The target was a pentatricopeptide repeat-containing protein from flowering plants (Mesangiospermae), possibly a single domain of it: MEMKGLLPSIVTYNSLLRKLCEAGQMKDANNLLNEMSDKKIEPDNVTCNTLINAYCKIGDMESAWKFRNKMLEGGLVQDQFTYKALIHGFCKTREMDKAKELLFETIS

The starting binder was an antibody Fv, numbered sequentially along each chain: VH: DVQLQESGPSLVKPSQTLSLTCSVTGDSVNSGAWSWIRKFPGNRLEYMGFVNKDDQTIYNPSLKSRISITRDTSKNQYYLDLNSVTTEDTATYYCANNFLDYWGQGTLVTVSA VL: DIVLTQSPATLSVTPGNSVSLSCRASQSVTDVFHWYQQKSHESPRLLIKYISERVSGIPSRFSGSGSGTDFTLSINSVETEDFGMYFCQQQRGNLKTFGGGTKLEIK

Predicted starting complex, target first:
Amino acid sequence: MEMKGLLPSIVTYNSLLRKLCEAGQMKDANNLLNEMSDKKIEPDNVTCNTLINAYCKIGDMESAWKFRNKMLEGGLVQDQFTYKALIHGFCKTREMDKAKELLFETIS
Amino acid sequence: DVQLQESGPSLVKPSQTLSLTCSVTGDSVNSGAWSWIRKFPGNRLEYMGFVNKDDQTIYNPSLKSRISITRDTSKNQYYLDLNSVTTEDTATYYCANNFLDYWGQGTLVTVSA
Amino acid sequence: DIVLTQSPATLSVTPGNSVSLSCRASQSVTDVFHWYQQKSHESPRLLIKYISERVSGIPSRFSGSGSGTDFTLSINSVETEDFGMYFCQQQRGNLKTFGGGTKLEIK
Repeated sequence: MEMKGLLPSIVTYNSLLRKLCEAGQMKDANNLLNEMSDKKIEPDNVTCNTLINAYCKIGDMESAWKFRNKMLEGGLVQDQFTYKALIHGFCKTREMDKAKELLFETIS
Repeated sequence: DVQLQESGPSLVKPSQTLSLTCSVTGDSVNSGAWSWIRKFPGNRLEYMGFVNKDDQTIYNPSLKSRISITRDTSKNQYYLDLNSVTTEDTATYYCANNFLDYWGQGTLVTVSA
Repeated sequence: DIVLTQSPATLSVTPGNSVSLSCRASQSVTDVFHWYQQKSHESPRLLIKYISERVSGIPSRFSGSGSGTDFTLSINSVETEDFGMYFCQQQRGNLKTFGGGTKLEIK
């Protein structure tokens, strides 16, 4: 039961988002993210890591990076899952300088 | 519109804890992230850290374990505690949202014996 | 930590002349790179966000440019209200850092 004024919860949105991303439906995932924004439901680390990982898996590193930058600017804390997804994605797209820079951030 | 206002002592003795309050109107400290920044004599700005809606914090390593940023959603306030201050902590202290597009007016805190 | 070095530290200019303020990063930064103005007895004010996007209400004489490690704030035809401190700011990781500032003063 959703007790927060009968609105869908962040947990509900994250579950739906994960399923859309796993199915490769990035347009529908972005539409869902827009719906979250319209309903004033803030993304959390699960939201952001799900999207970043999905973008990395399809090789869209520009979108992954822009979303990661927005996540950090908004005050979400970049965690080991964020770093792993981005580093792997940069390696997969042969952007090794970017992968190395990000790796050095994790040890500093 | 979002407004932030710092309050607290203007004078603190060395070795004491500097404690400041930021009162927020026009937005809720239960969303987003909320920051403290200070400006030293000589006009150098230092980002001190933030607390977010999930009570996660990121602190400038230069402040190590001396800093604590906390929030009270019932009062719509958030706080800075800086332990074991020295005269080098004399600065104007600002609260701001984490995007740094809304700032308080700043409060000068002098650390002096 | 990424260090932002602003130059010159002080820039004296006659109103009507144009100036450029430099900010150099010790490592590449992201598009999260902003410029702030702080006049005497005021709080910092965001001028330019994301390298080159003027904030609403900022006069068109202000412009930003750059990429990677080198960034520039340009003020075309400086007005008397423009004097004060200018800071660059970046966020590549979890922490924000500021440059040391450039003081723009009347010549």

The site comprised the target's loop around E42, its helix from W65 to G74, the following loop from G75 to Q78, and the acidic E101 and E105. VH lay mainly against the loops and VL mainly against the helix. All structures and outcomes were computed rather than measured, by comparing modelled interfaces.

The first variant combined VH I58Y with VL Y50D/K96L. VH I58 had packed on target V77, VL Y50 had packed on and hydrogen-bonded to target E73, and VL K96 had grazed it. With these edits in place, predicted binding was far weaker than for the starting design. No reliable pose emerged, though an aspartate beside that glutamate would be expected to repel it.

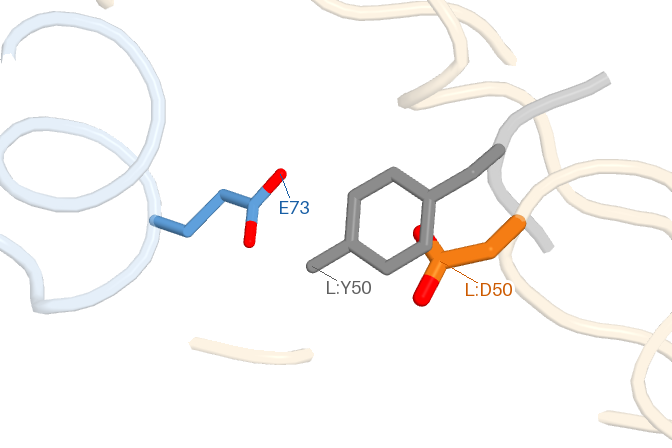
VL Y50D beside target E73, with the old side chain gray, the new one orange and the target blue. Each close-up shows one of several predicted models, with close polar atoms joined by dashes; the description keeps to bonds found in a majority of the models.

Next came VH N98L with VL V32G/Y50F. VH N98 had hydrogen-bonded to the backbone of target E73, VL Y50 had engaged the same residue, and VL V32 had packed on target N69 and E73. This binder was predicted to bind more weakly than the running best. The pose shifted: VH L98 and VL F50 packed without hydrogen bonding, VL G32 lost its hold, and VH bonds to target E42 and G75 disappeared. New contacts elsewhere apparently did not compensate.

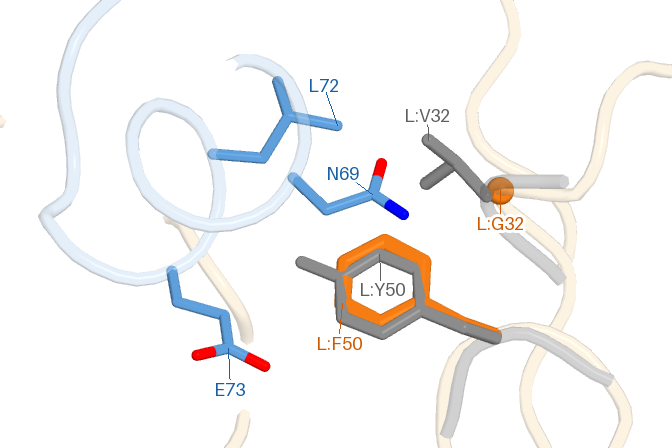
VL Y50F/V32G near target N69, L72 and E73, with the old binder overlaid on the new pose.

VL Y50T/Q91R/G93Y replaced the same tyrosine, a glutamine bonded to the backbone of target L72, and a glycine skimming target R68 and L72. Together these edits left the modelled affinity about the same. VL T50 lost contact, while VL R91 bonded to the backbone at target L72 and L76 and VL Y93 packed on target E105. Gains and losses may have cancelled.

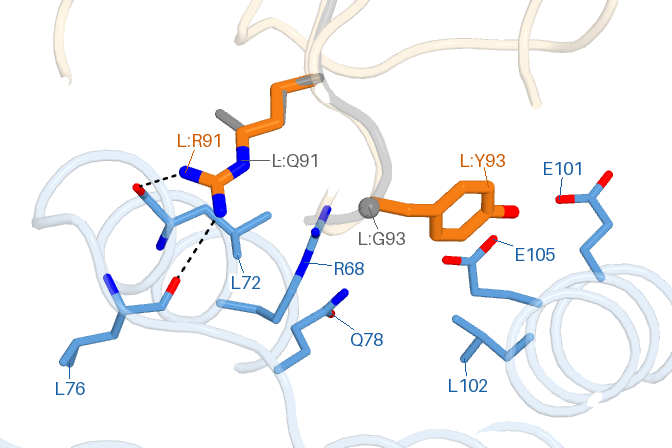
VL Q91R/G93Y with target residues including L72, L76 and E105.

VH N98G with VL Q91L/G93Q removed the side chains bonded to the backbone of target E73 and L72, and enlarged the lightly touching glycine. The prediction was a gain in affinity, and this became the running best. VL L91 packed on target L72 and E73, and VL Q93 on target E105. VL N94 now bonded to the backbone at target L72 and L76, and VL K96 at target E73. Leucine suits a leucine neighbor, and the glycine in VH perhaps let the helix end settle in.

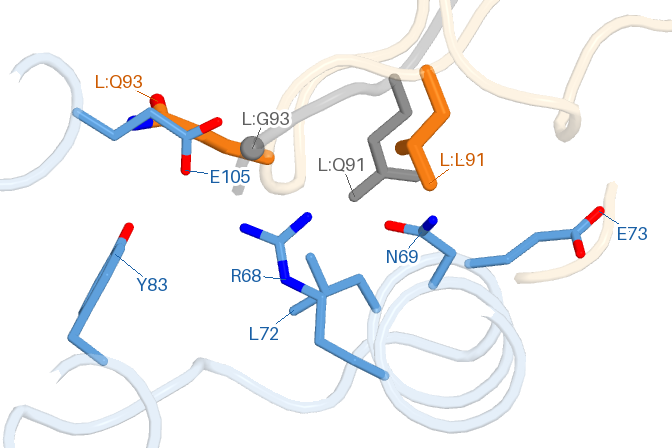
VL Q91L/G93Q with target residues including L72, E73 and E105.

VH F50V/N52K/K53I rewrote CDR-H2, where F50 had packed on target G75 and V77, N52 had bonded to the backbone of target G75, and K53 had rested on target E42. With these edits, computed binding was far weaker, and no dependable pose was found. Losing the asparagine's short-range bond, or a positive charge near an acidic loop, could have contributed.

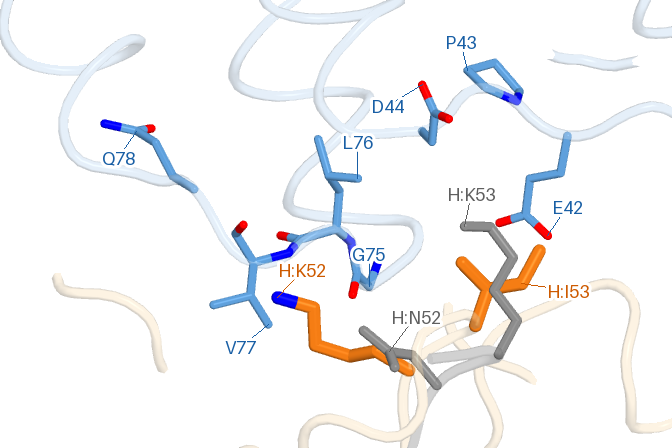
VH K53I/N52K, overlaid on the earlier pose, near target E42, D44 and G75.

VH K53R/F99L with VL N94G altered that lysine again, a ring lying on target E73 and G74, and the asparagine bonded to target L72 and L76. This variant was predicted to bind more weakly. VH R53 gained a salt bridge to target E42, but VH L99 lost target G74 and VL G94 made no backbone bonds. The losses seemingly outweighed the new charge pair.

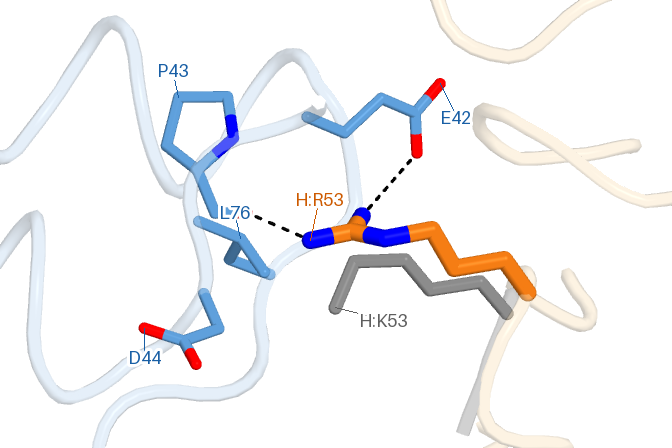
VH K53R beside target E42, P43, D44 and L76.

VL D31N/H34Y changed an aspartate brushing target K66 and a histidine hydrogen-bonded to target E73. The pair weakened the modelled interaction. VL N31 only grazed target N69. VL Y34 kept the bond, but VL N94 and K96 lost theirs to the backbone of target L72 and E73, perhaps because the larger ring nudged the helix.

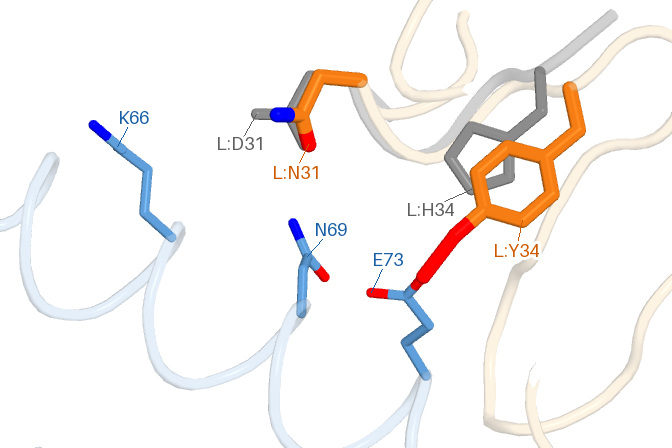
VL D31N/H34Y near target K66, N69 and E73.

VH N52T with VL N94F replaced two asparagines that bonded to the target's backbone, at G75 and at L72 and L76 respectively. The forecast was a large loss in affinity, with no trustworthy pose. Phenylalanine has no side-chain hydrogen-bonding group, and threonine may have been too short.

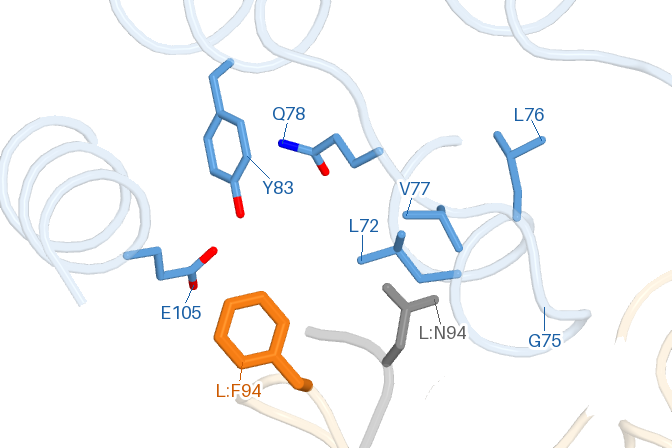
VL N94F, overlaid on the earlier pose, near target L72, L76 and V77.

In VH S31I/G32V/F99Y, the serine had grazed target E42, the glycine's backbone had bonded to it, and the phenylalanine had covered target E73 and G74. With these edits, predicted binding was stronger, giving a new running best. VH I31 packed on target E42, while VH V32 kept the backbone bond and packed on target E42, D44 and L76. VH Y99 extended its reach to target E42 and P43, and VH N30 paired backbone to backbone with target E42. The added bulk probably filled space between the two parts of the site.

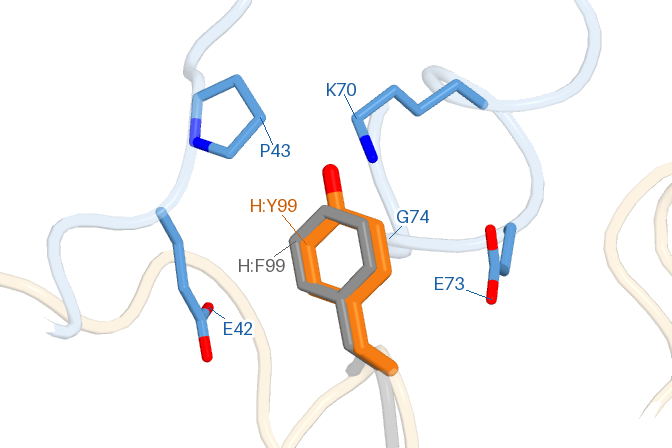
VH F99Y near target E42, P43, E73 and G74, with the old binder overlaid on the new pose.

VH I31E/N52Y with VL T30N changed the isoleucine on target E42, the asparagine bonded to target G75, and a threonine skimming target N69. This binder was predicted to bind far more weakly and had no credible pose. Glutamate facing glutamate was one suspect. VH N52 was another, since all three of its replacements had accompanied large losses, though never as lone edits.

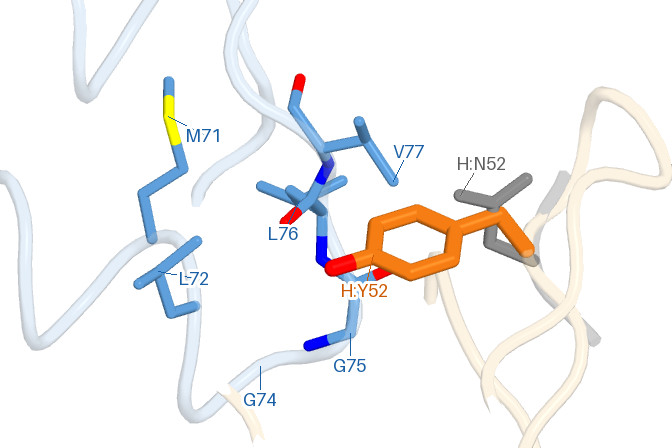
VH N52Y, overlaid on the earlier pose, near target G74, G75 and L76.

VH V32I/Y99F with VL N94R modified the two side chains spanning target E42 and the helix end, along with the asparagine bonded to target L72 and L76. The combination weakened the computed interaction. VH F99 kept the tyrosine's partners, but VH I32 lost target D44, VH I31 slipped off target E42, and VL R94 merely packed on target L72. Looser loop packing and missing backbone bonds were both plausible causes.

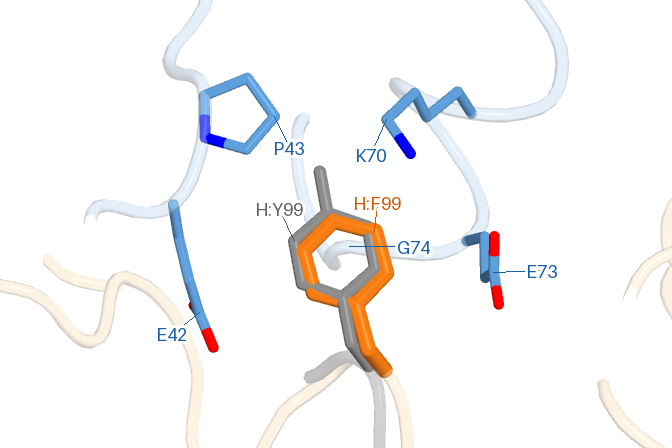
VH Y99F near target E42, P43, E73 and G74.

VH I31S with VL Q93G restored two starting residues, removing an isoleucine on target E42 and a glutamine by then only brushing target R68 and L72. The prediction was no real difference. Both smaller residues made only glancing contact, suggesting that the earlier gains rested mainly on the accompanying edits.

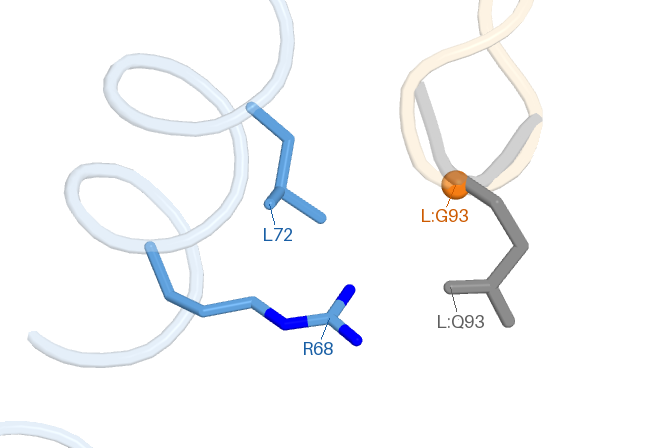
VL Q93G near target R68 and L72.

VH G98Y/Y102F changed a glycine just touching target E73 and G74 and a tyrosine just touching target K40 and E42. With both in place, predicted binding was far weaker, and the pose was unresolved. Crowding at VH 98 would fit the earlier results with leucine and glycine, but the lost hydroxyl could not be excluded.

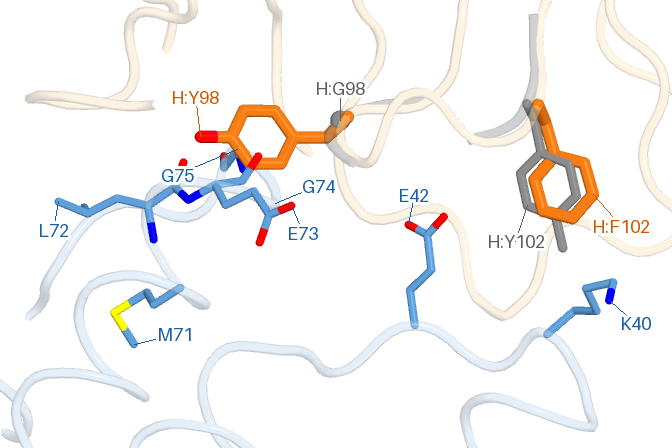
VH G98Y/Y102F, overlaid on the earlier pose, near target K40, E42, E73 and G74.

VH N97G/Y102F with VL K96T altered that tyrosine again, an asparagine bonded to target E42, and the lysine bonded to the backbone of target E73. This variant was predicted to bind far more weakly, again without a reliable pose. Two polar anchors had probably gone at once, although VH Y102F was common to both of these losses.

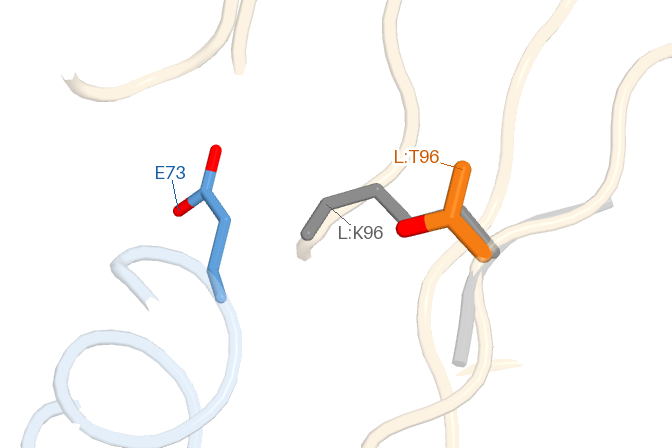
VL K96T, overlaid on the earlier pose, beside target E73.

VH F50V with VL N94Y replaced a ring on target G75 and the asparagine bonded to target L72 and L76. The pair strengthened the modelled interaction and became the running best. VH V50 still packed on target G75, and VH I58 regained target V77. VL Y94 packed on target L72 and V77 and bonded to the backbone of target Q78. Tyrosine offered both packing and a backbone bond, which glycine, arginine and phenylalanine had not supplied, and the smaller valine may have made room. The earlier loss involving VH F50V thus probably came from its companion edits.

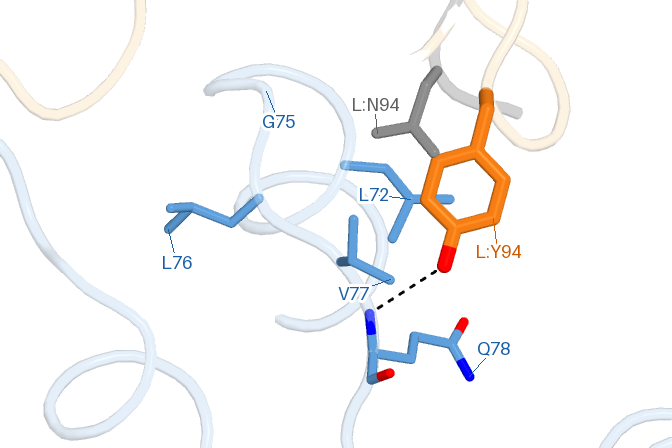
VL N94Y near target L72, V77 and Q78.

VH N30D/N97T/Y99R changed two asparagines bonded to target E42 and the tyrosine bridging that loop and the helix. The forecast was a large loss in affinity. VH R99 formed a salt bridge with target E73 and bonded to the backbone of target K70, but left target E42 and P43. VH D30 lost its backbone pairing and VH T97 lost contact. The weakened grip on the target's E42 loop was the likely cause.

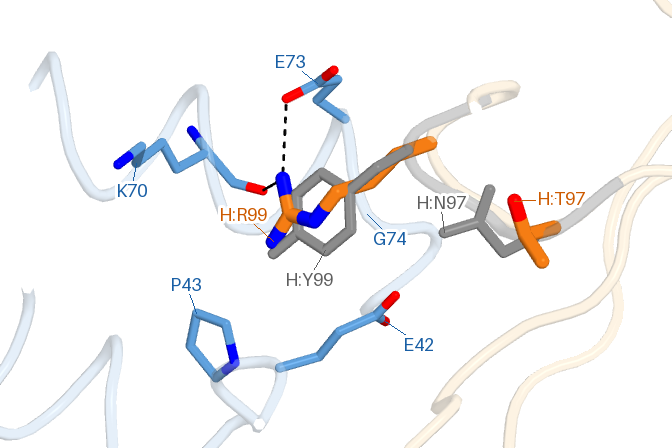
VH Y99R/N97T near target E42, P43, K70 and E73.

The best design overall carried VH S31I/G32V/F50V/N98G/F99Y and VL Q91L/G93Q/N94Y. It was predicted to bind far more strongly than the start, with a confidently modelled interface: VH: DVQLQESGPSLVKPSQTLSLTCSVTGDSVNIVAWSWIRKFPGNRLEYMGVVNKDDQTIYNPSLKSRISITRDTSKNQYYLDLNSVTTEDTATYYCANGYLDYWGQGTLVTVSA VL: DIVLTQSPATLSVTPGNSVSLSCRASQSVTDVFHWYQQKSHESPRLLIKYISERVSGIPSRFSGSGSGTDFTLSINSVETEDFGMYFCQQLRQYLKTFGGGTKLEIK

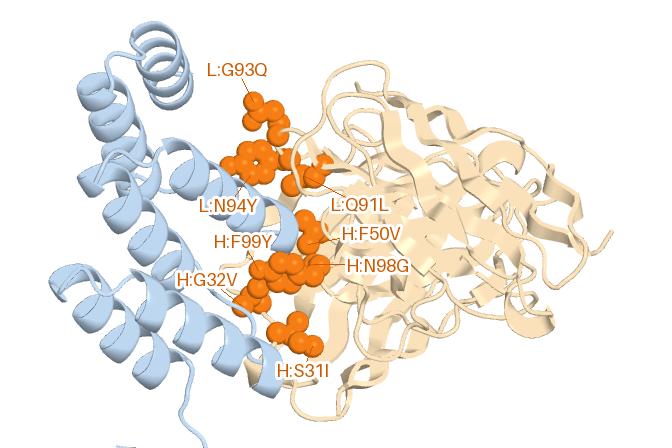
The final complex, with the target pale blue, the binder pale orange and side chains differing from the start as orange spheres.

The predictions favored a binder that held the target's E42 loop and helix end together. On the loop side, that meant backbone pairing through VH N30, a compact hydrophobe at VH 32, a hydrogen-bonding asparagine at VH 97 and an aromatic bridge at VH 99, with glycine at VH 98. Target E73 was best served by hydrogen-bond donors such as VL H34, Y50 and K96. Target L72 and V77 suited leucine at VL 91 and tyrosine at VL 94, with valine at VH 50 and asparagine at VH 52 against target G75. VH 31 and VL 93 appeared tolerant.

The predictions disfavored new acidic side chains near target E42 or E73, bulk at VH 98, replacing VH N52 or VL K96, and salt bridges gained at the cost of packing and backbone bonds. Because every variant combined edits, these preferences remained inferences.